# Side-chain changes in a minibinder against cysteine dioxygenase

The target is cysteine dioxygenase from Stentor coeruleus.

Target sequence: MKESALGKLIRLCMSITNDESLLTEFEKEIEQNKNYPALKTMIASQIKSTNIISLGFDPSILSIFFYPKTITEIDLYSAPTLGIKCFFMSKGTIFPIHDHPNRVIVTGVLHGTIKYLSLNKTDDPEVMTQVNKGTGRKGKIMFSSLYNQNVHSILALENSIIIDIFMHNVNDMGCYYKVIKKIGKKYIVAVNHHVHFLTRSFKSFDCDCTKNDYLQF

Starting binder sequence: MLRRVFKSRRRVGNNTVEGEIFVHDRKIYAVVSVKRRHPDGSITDDSELRAYPRTDPNRRLSRREIRRMLQEAAQELIKHVPPDVPPLLRF

Structure prediction before any mutation:
Amino acid sequence: MKESALGKLIRLCMSITNDESLLTEFEKEIEQNKNYPALKTMIASQIKSTNIISLGFDPSILSIFFYPKTITEIDLYSAPTLGIKCFFMSKGTIFPIHDHPNRVIVTGVLHGTIKYLSLNKTDDPEVMTQVNKGTGRKGKIMFSSLYNQNVHSILALENSIIIDIFMHNVNDMGCYYKVIKKIGKKYIVAVNHHVHFLTRSFKSFDCDCTKNDYLQF
Amino acid sequence: MLRRVFKSRRRVGNNTVEGEIFVHDRKIYAVVSVKRRHPDGSITDDSELRAYPRTDPNRRLSRREIRRMLQEAAQELIKHVPPDVPPLLRF
Repeated sequence: MKESALGKLIRLCMSITNDESLLTEFEKEIEQNKNYPALKTMIASQIKSTNIISLGFDPSILSIFFYPKTITEIDLYSAPTLGIKCFFMSKGTIFPIHDHPNRVIVTGVLHGTIKYLSLNKTDDPEVMTQVNKGTGRKGKIMFSSLYNQNVHSILALENSIIIDIFMHNVNDMGCYYKVIKKIGKKYIVAVNHHVHFLTRSFKSFDCDCTKNDYLQF
Repeated sequence: MLRRVFKSRRRVGNNTVEGEIFVHDRKIYAVVSVKRRHPDGSITDDSELRAYPRTDPNRRLSRREIRRMLQEAAQELIKHVPPDVPPLLRF
């Protein structure tokens, strides 16, 4: 009886994202700072028990994924209502400011140290308000919805690994933004149609030689 | 430790195709990447990694073996990319 940490995370997240009542309650936990956030606590606990080995990575080959000046995206799970990705952020790389079309996003730090910035949209599409800013290491978990911390940016202060969980609208794209002006916690922004940062994307991978039995070397 | 024993890079129009072979202990890792520049100016990178058993670490891989591993990794990558990409994946 051997369910991997990734398998447990998938099962928990699927039980939430495929139950409208649970997903609505999760959105409320995120947006209303409820006193007993059971769903946030359950997911956070499962993420905190997760590491690169339990996700199926071989620590001896991480340099393939920590590529210079590049953010490497690894698809861990993809379904219509649930996406799970892992990002290997080489030191100094920045996920530029962007929003999400997903109903819920959960971001956990699995390794390294990041600096994060979270913004809320306002009724004015050119104005956003800073809600959160800080640093995070392994165990740091951030929760977003359509109406709370929907916009964020991440800087890798060292080689860092984060896990992102997307609930609903998983194939839809968000927008990237550029900051025109910052006045205190108020950000004047515009859609950035020409954002440039280096990425690599792995939609699948096999570190365990599971399909190569006929090739002997 | 992890060592790269092969790399190829080929530019086809606005696309760059790379194949790499790494070795570590008893495993060989084939990595295939396609970087595409789209008409709207956006750039995408689609990559695949496959592992193979390495029964004799002192034997050098032949070019035919390398090409076969890269072609197999490319076939897995094809499942996740638009139809215009498969013709680019030649090693």

All structures and outcomes here are computational predictions, evaluated at the interface rather than measured.

## The strand pairing and its surroundings

The first step changes A to P at position 51, on the binder's fourth strand, and is expected to reduce affinity. Alanine forms a backbone hydrogen bond with target D206 and rests against C207 and C209, whereas proline meets only F217 in a shifted pose. Proline has no amide hydrogen, which probably makes it a poor partner for backbone pairing.

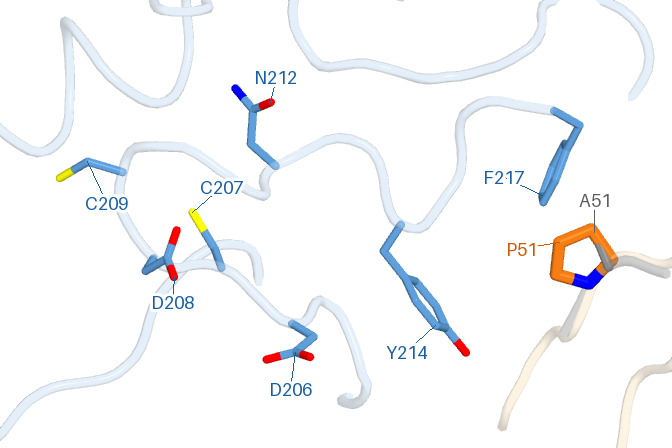
A to P at position 51, with the old side chain in gray, the new in orange, and target residues including D206, C207, C209 and F217 in blue. Dashes in these pictures mark polar contacts in a single prediction; the discussion ignores those that don't recur across predictions.

Changing F to L at position 22, E to M at position 48 and M to F at position 69 also lowers predicted binding. Leucine keeps the second strand's contact with target I64, but M48 trades a hydrogen bond to target S204 for packing against K203 and S204. On the binder's helix, F69 loses target F217. The pose shifts, and no single change can be blamed.

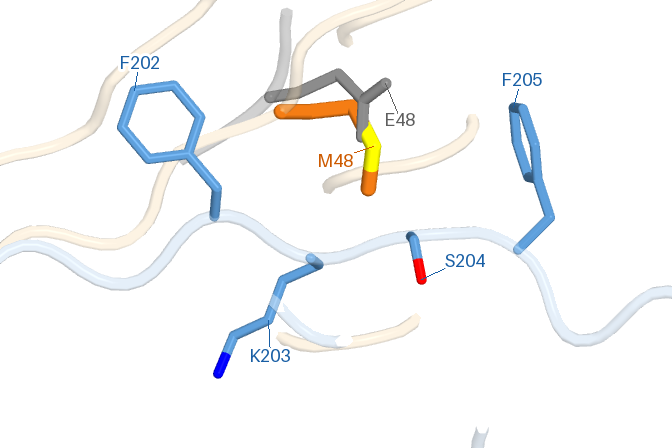
E to M at position 48, beside target K203 and S204.

S to A at position 47 is expected to enhance affinity, and the variant becomes the working design. This fourth-strand residue keeps its backbone bond to target S201 and its contact with F202, and now also lies against R200. A methyl group may suit the aromatic ring and arginine's hydrocarbon stem better than a hydroxyl does.

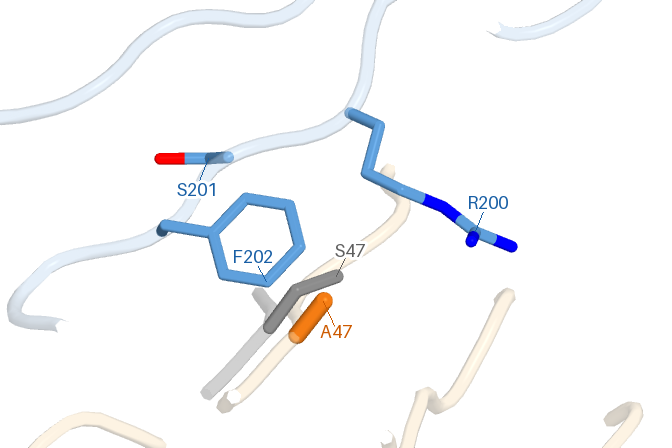
S to A at position 47, with target R200, S201 and F202.

With E to P at position 18 and D to L at position 56, predicted binding is greatly reduced. The binder's second strand loses a salt bridge to target R200, and its loop loses a faint contact with target F217. The pose also shifts, separating binder I28 and Y52 from the target's C-terminal tail.

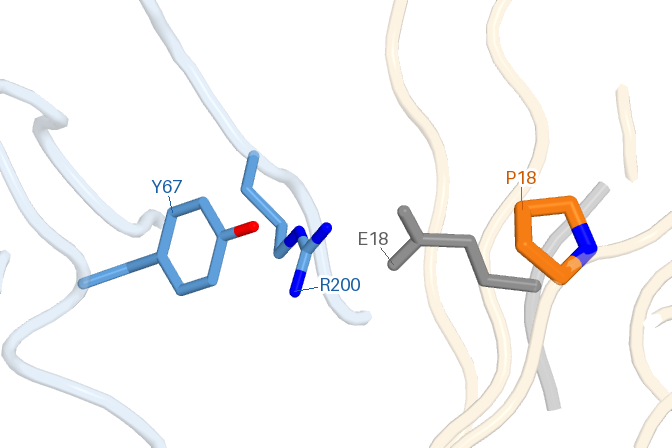
E to P at position 18, near target Y67 and R200.

The next step combines D to Y at position 46, E to L at position 72 and H to Y at position 80, and predicted binding is improved. On the fourth strand, Y46 settles against target S201 and K203, which aspartate only grazed. On the helix, L72 brushes target L215, while Y80 retains histidine's contact with target K203. Broader packing may help, though the contributions cannot be separated. All three changes carry forward.

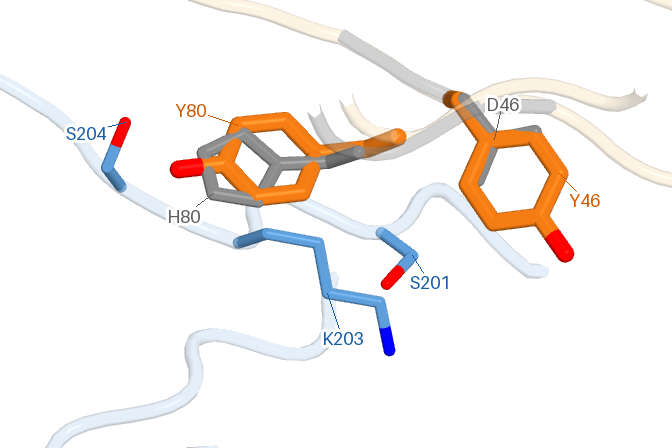
H to Y at position 80 and D to Y at position 46, with target S201, K203 and S204.

## The hydrophobic patch and the cysteine loop

Together, L to R at position 49 and R to A at position 54 are expected to reduce affinity sharply. Binder L49, on the fourth strand, sits among target I64, F65, F202 and C207 and pairs with the D206 backbone. Arginine keeps only F65 and F202, while the loop change removes a marginal contact with target F217. Placing a charge in a hydrophobic patch is the likelier cause.

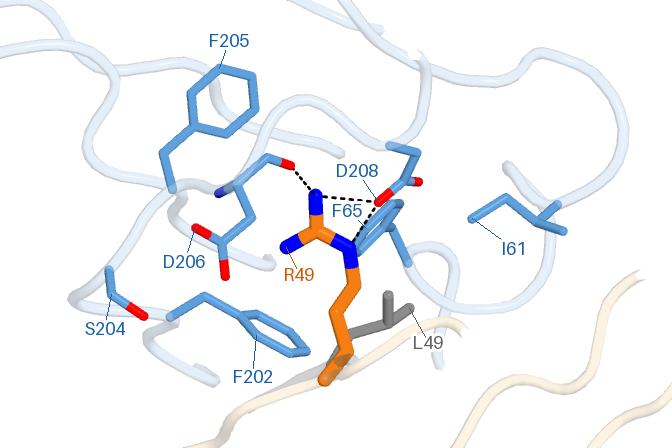
L to R at position 49, near target F65, F202 and D206.

A to S at position 51 leaves predicted binding essentially unchanged, so alanine stays. Serine preserves the pairing with target D206 and adds hydrogen bonds to the backbone from D206 to C209. These may only repay the cost of removing its hydroxyl from water.

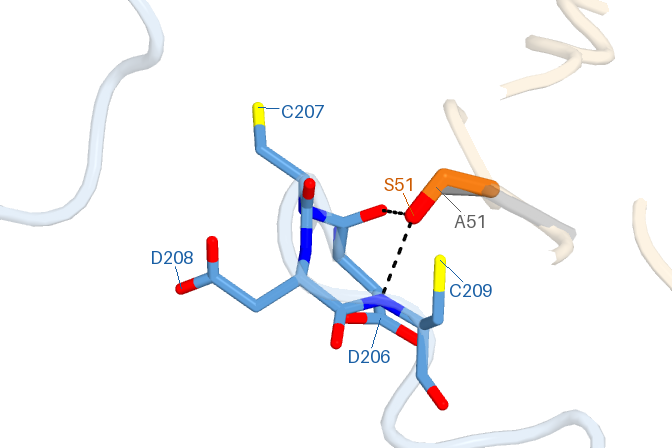
A to S at position 51, alongside target D206 to C209.

Predicted binding falls steeply with V to A at position 31 and R to K at position 50. On the third strand, alanine no longer reaches target I64. On the fourth, lysine gives up arginine's packing against target K211 and merely skims D206 and N212. Either shortened side chain could loosen the interface.

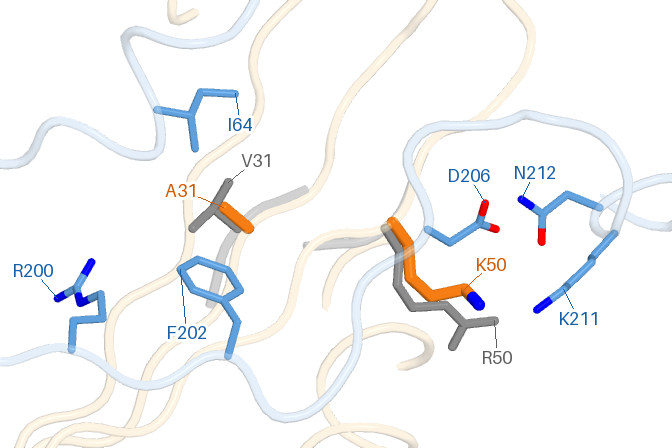
R to K at position 50 and V to A at position 31, with target I64, D206, K211 and N212.

A to I at position 51 is expected to reduce affinity. Isoleucine finds target F205 but loses the D206 pairing and both cysteines, and binder K27 also lets go of those cysteines. The branched side chain appears too bulky for the chains to stay close.

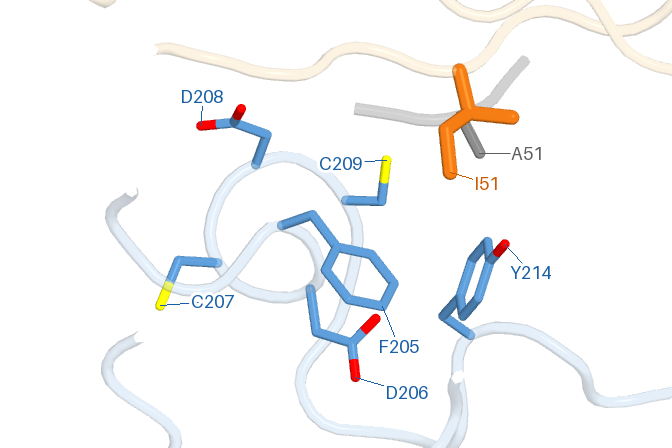
A to I at position 51, beside target F205 to C209.

Pairing A to V at position 51 with E to F at position 65 weakens predicted binding. On the helix, phenylalanine keeps target F217 and adds L215, but valine loses the backbone bond to target D206 and scarcely meets the cysteines. Binder K35 also approaches the like charge of target R200.

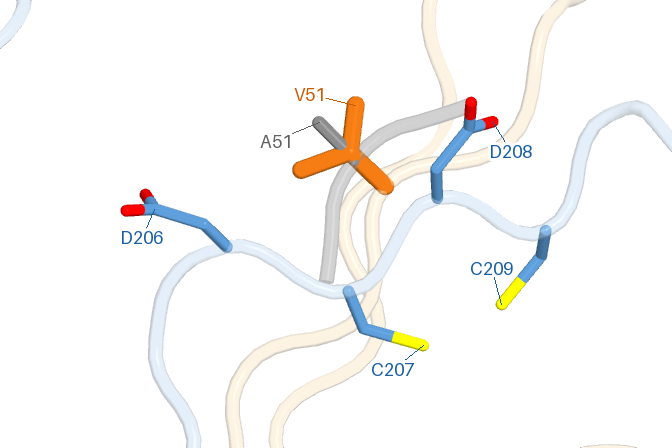
A to V at position 51, with target D206 to C209.

A to S at position 47 with L to D at position 72 greatly reduces predicted binding. Serine forfeits the packing against target R200, undoing the earlier gain, and aspartate loses the light contact with target L215. Binder Y46 also parts from target S201 and K203. Both changes add polarity where nonpolar contact seems preferred.

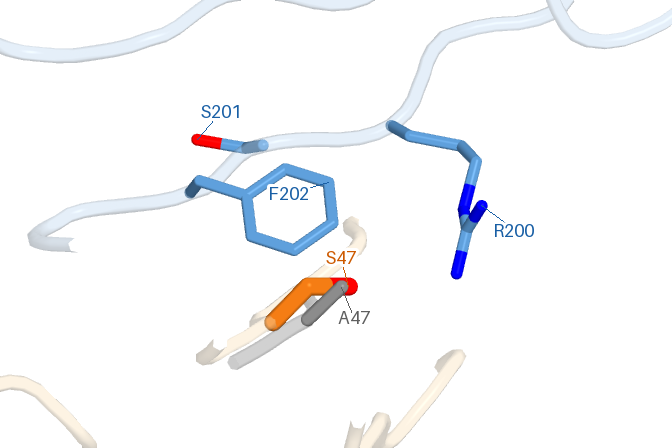
A to S at position 47, near target R200, S201 and F202.

For K to V at position 27 and A to L at position 47, the expected loss of affinity is large. No reliable pose emerges, so only the old contacts offer clues. Valine cannot reproduce the third-strand lysine's salt bridge to target D208 or its bond to the C207 backbone, and leucine may crowd target R200 and F202.

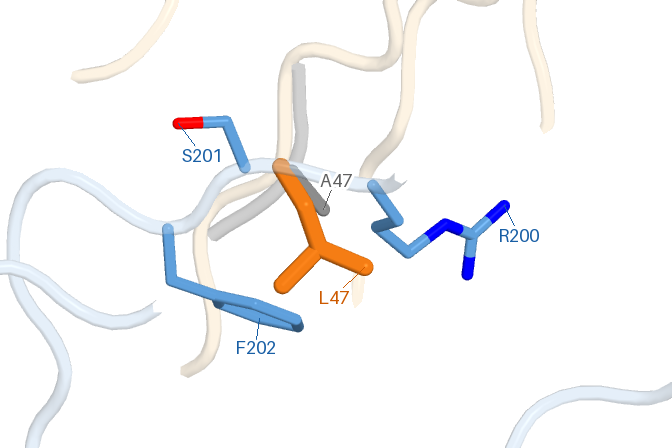
A to L at position 47, overlaid on the earlier pose with target R200, S201 and F202.

On its own, A to V at position 51 lowers predicted binding. The pairing with target D206 again disappears, as does the bond from binder K27 to target C207. Valine therefore suffices for a loss without the change at position 65, consistent with tight space here.

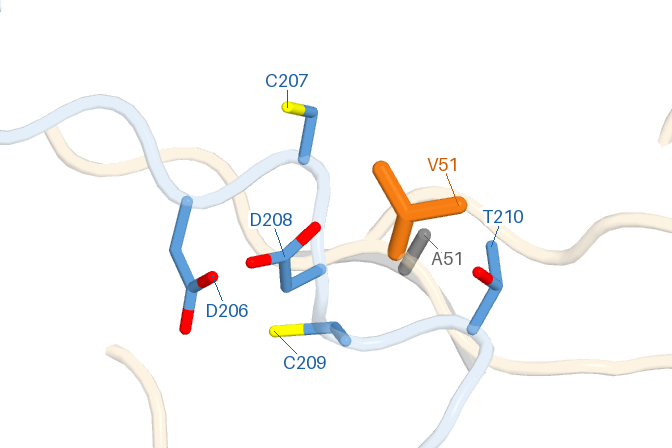
A to V at position 51, alongside target D206 to T210.

## The target's short helix and C-terminal tail

Y to A at position 29 with Y to E at position 46 is expected to enhance affinity, and both enter the working design. On the third strand, alanine drops a hydrogen bond to target D58 and most contact with I61 and I64, while glutamate only grazes target S201 and K203. These losses do not explain the gain. Elsewhere, binder K27 reaches target D58, and binder R50 and A51 gain packing and a backbone bond, respectively, with target C209. Removing bulk may let the chains settle differently.

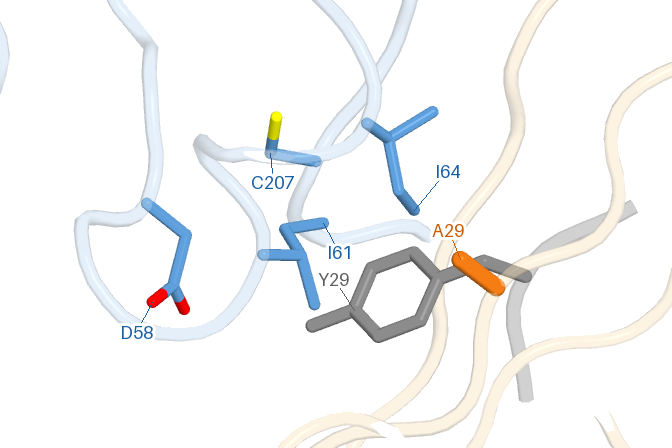
Y to A at position 29, with target D58, I61, I64 and C207.

After D to G at position 56 and L to N at position 72, predicted binding is much reduced. The binder's loop loses a backbone bond to target F217, its helix loses target L215, and the pose shifts. Glycine's flexibility, asparagine's polarity or both may loosen the hold on this hydrophobic tail.

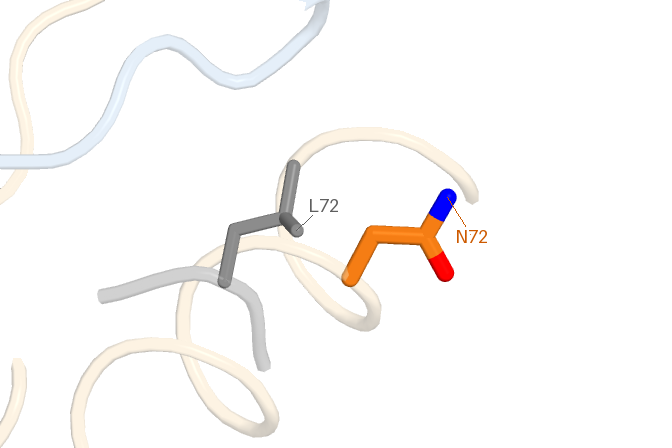
L to N at position 72, with the old binder overlaid on the new pose and no target residue near enough to draw.

Y to M at position 52 is expected to reduce affinity severely. The fourth-strand tyrosine lies against target C209, L215 and F217, whereas the methionine variant cannot be placed with confidence. A flexible chain is presumably a poor substitute for the broad ring.

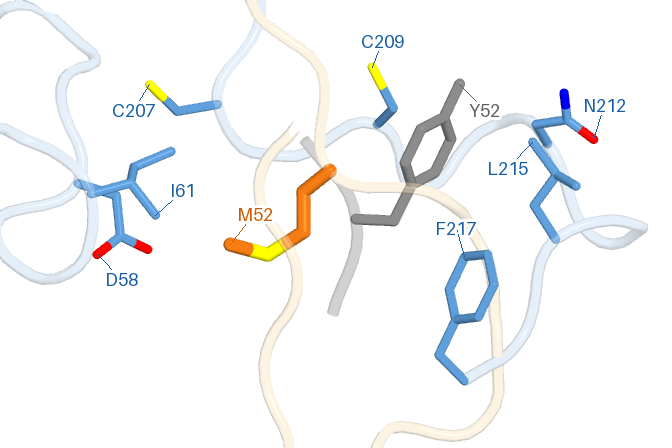
Y to M at position 52, overlaid on the earlier pose near target C209, L215 and F217.

## The interface as a whole

The best design comes from the fourteenth step and differs from the start by A29, E46, A47, L72 and Y80. Its interface is modelled with confidence, and its predicted binding is far better than that of the starting design.

Final binder sequence: MLRRVFKSRRRVGNNTVEGEIFVHDRKIAAVVSVKRRHPDGSITDEAELRAYPRTDPNRRLSRREIRRMLQLAAQELIKYVPPDVPPLLRF

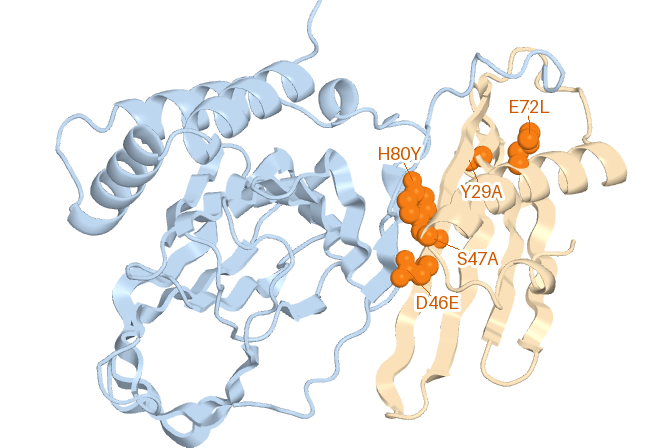
The final complex, with the target in pale blue, the binder in pale orange and the side chains that differ from the start as orange spheres.

The predictions favor a binder whose fourth strand pairs with the target backbone at S201, D206 and C209. Small residues suit this strand: alanine at position 47, and alanine or serine at position 51. Between them, binder L49 covers target I64, F65 and F202. Binder Y52 and L72, supported by I28 and M69, provide aromatic and nonpolar surface for the target's L215 and F217 tail. Complementary charges flank the pairing, with binder K27 facing target D58 and D208, and binder D45 facing target R200.

The predictions disfavor proline or branched residues at binder position 51 and methionine at position 52. Less directly, because the changes come in combinations, they argue against charge at position 49, bulk at position 47 and short polar residues at position 72. Overall, they favor preserving the backbone pairing and the packing around the tail over simply adding side-chain contacts.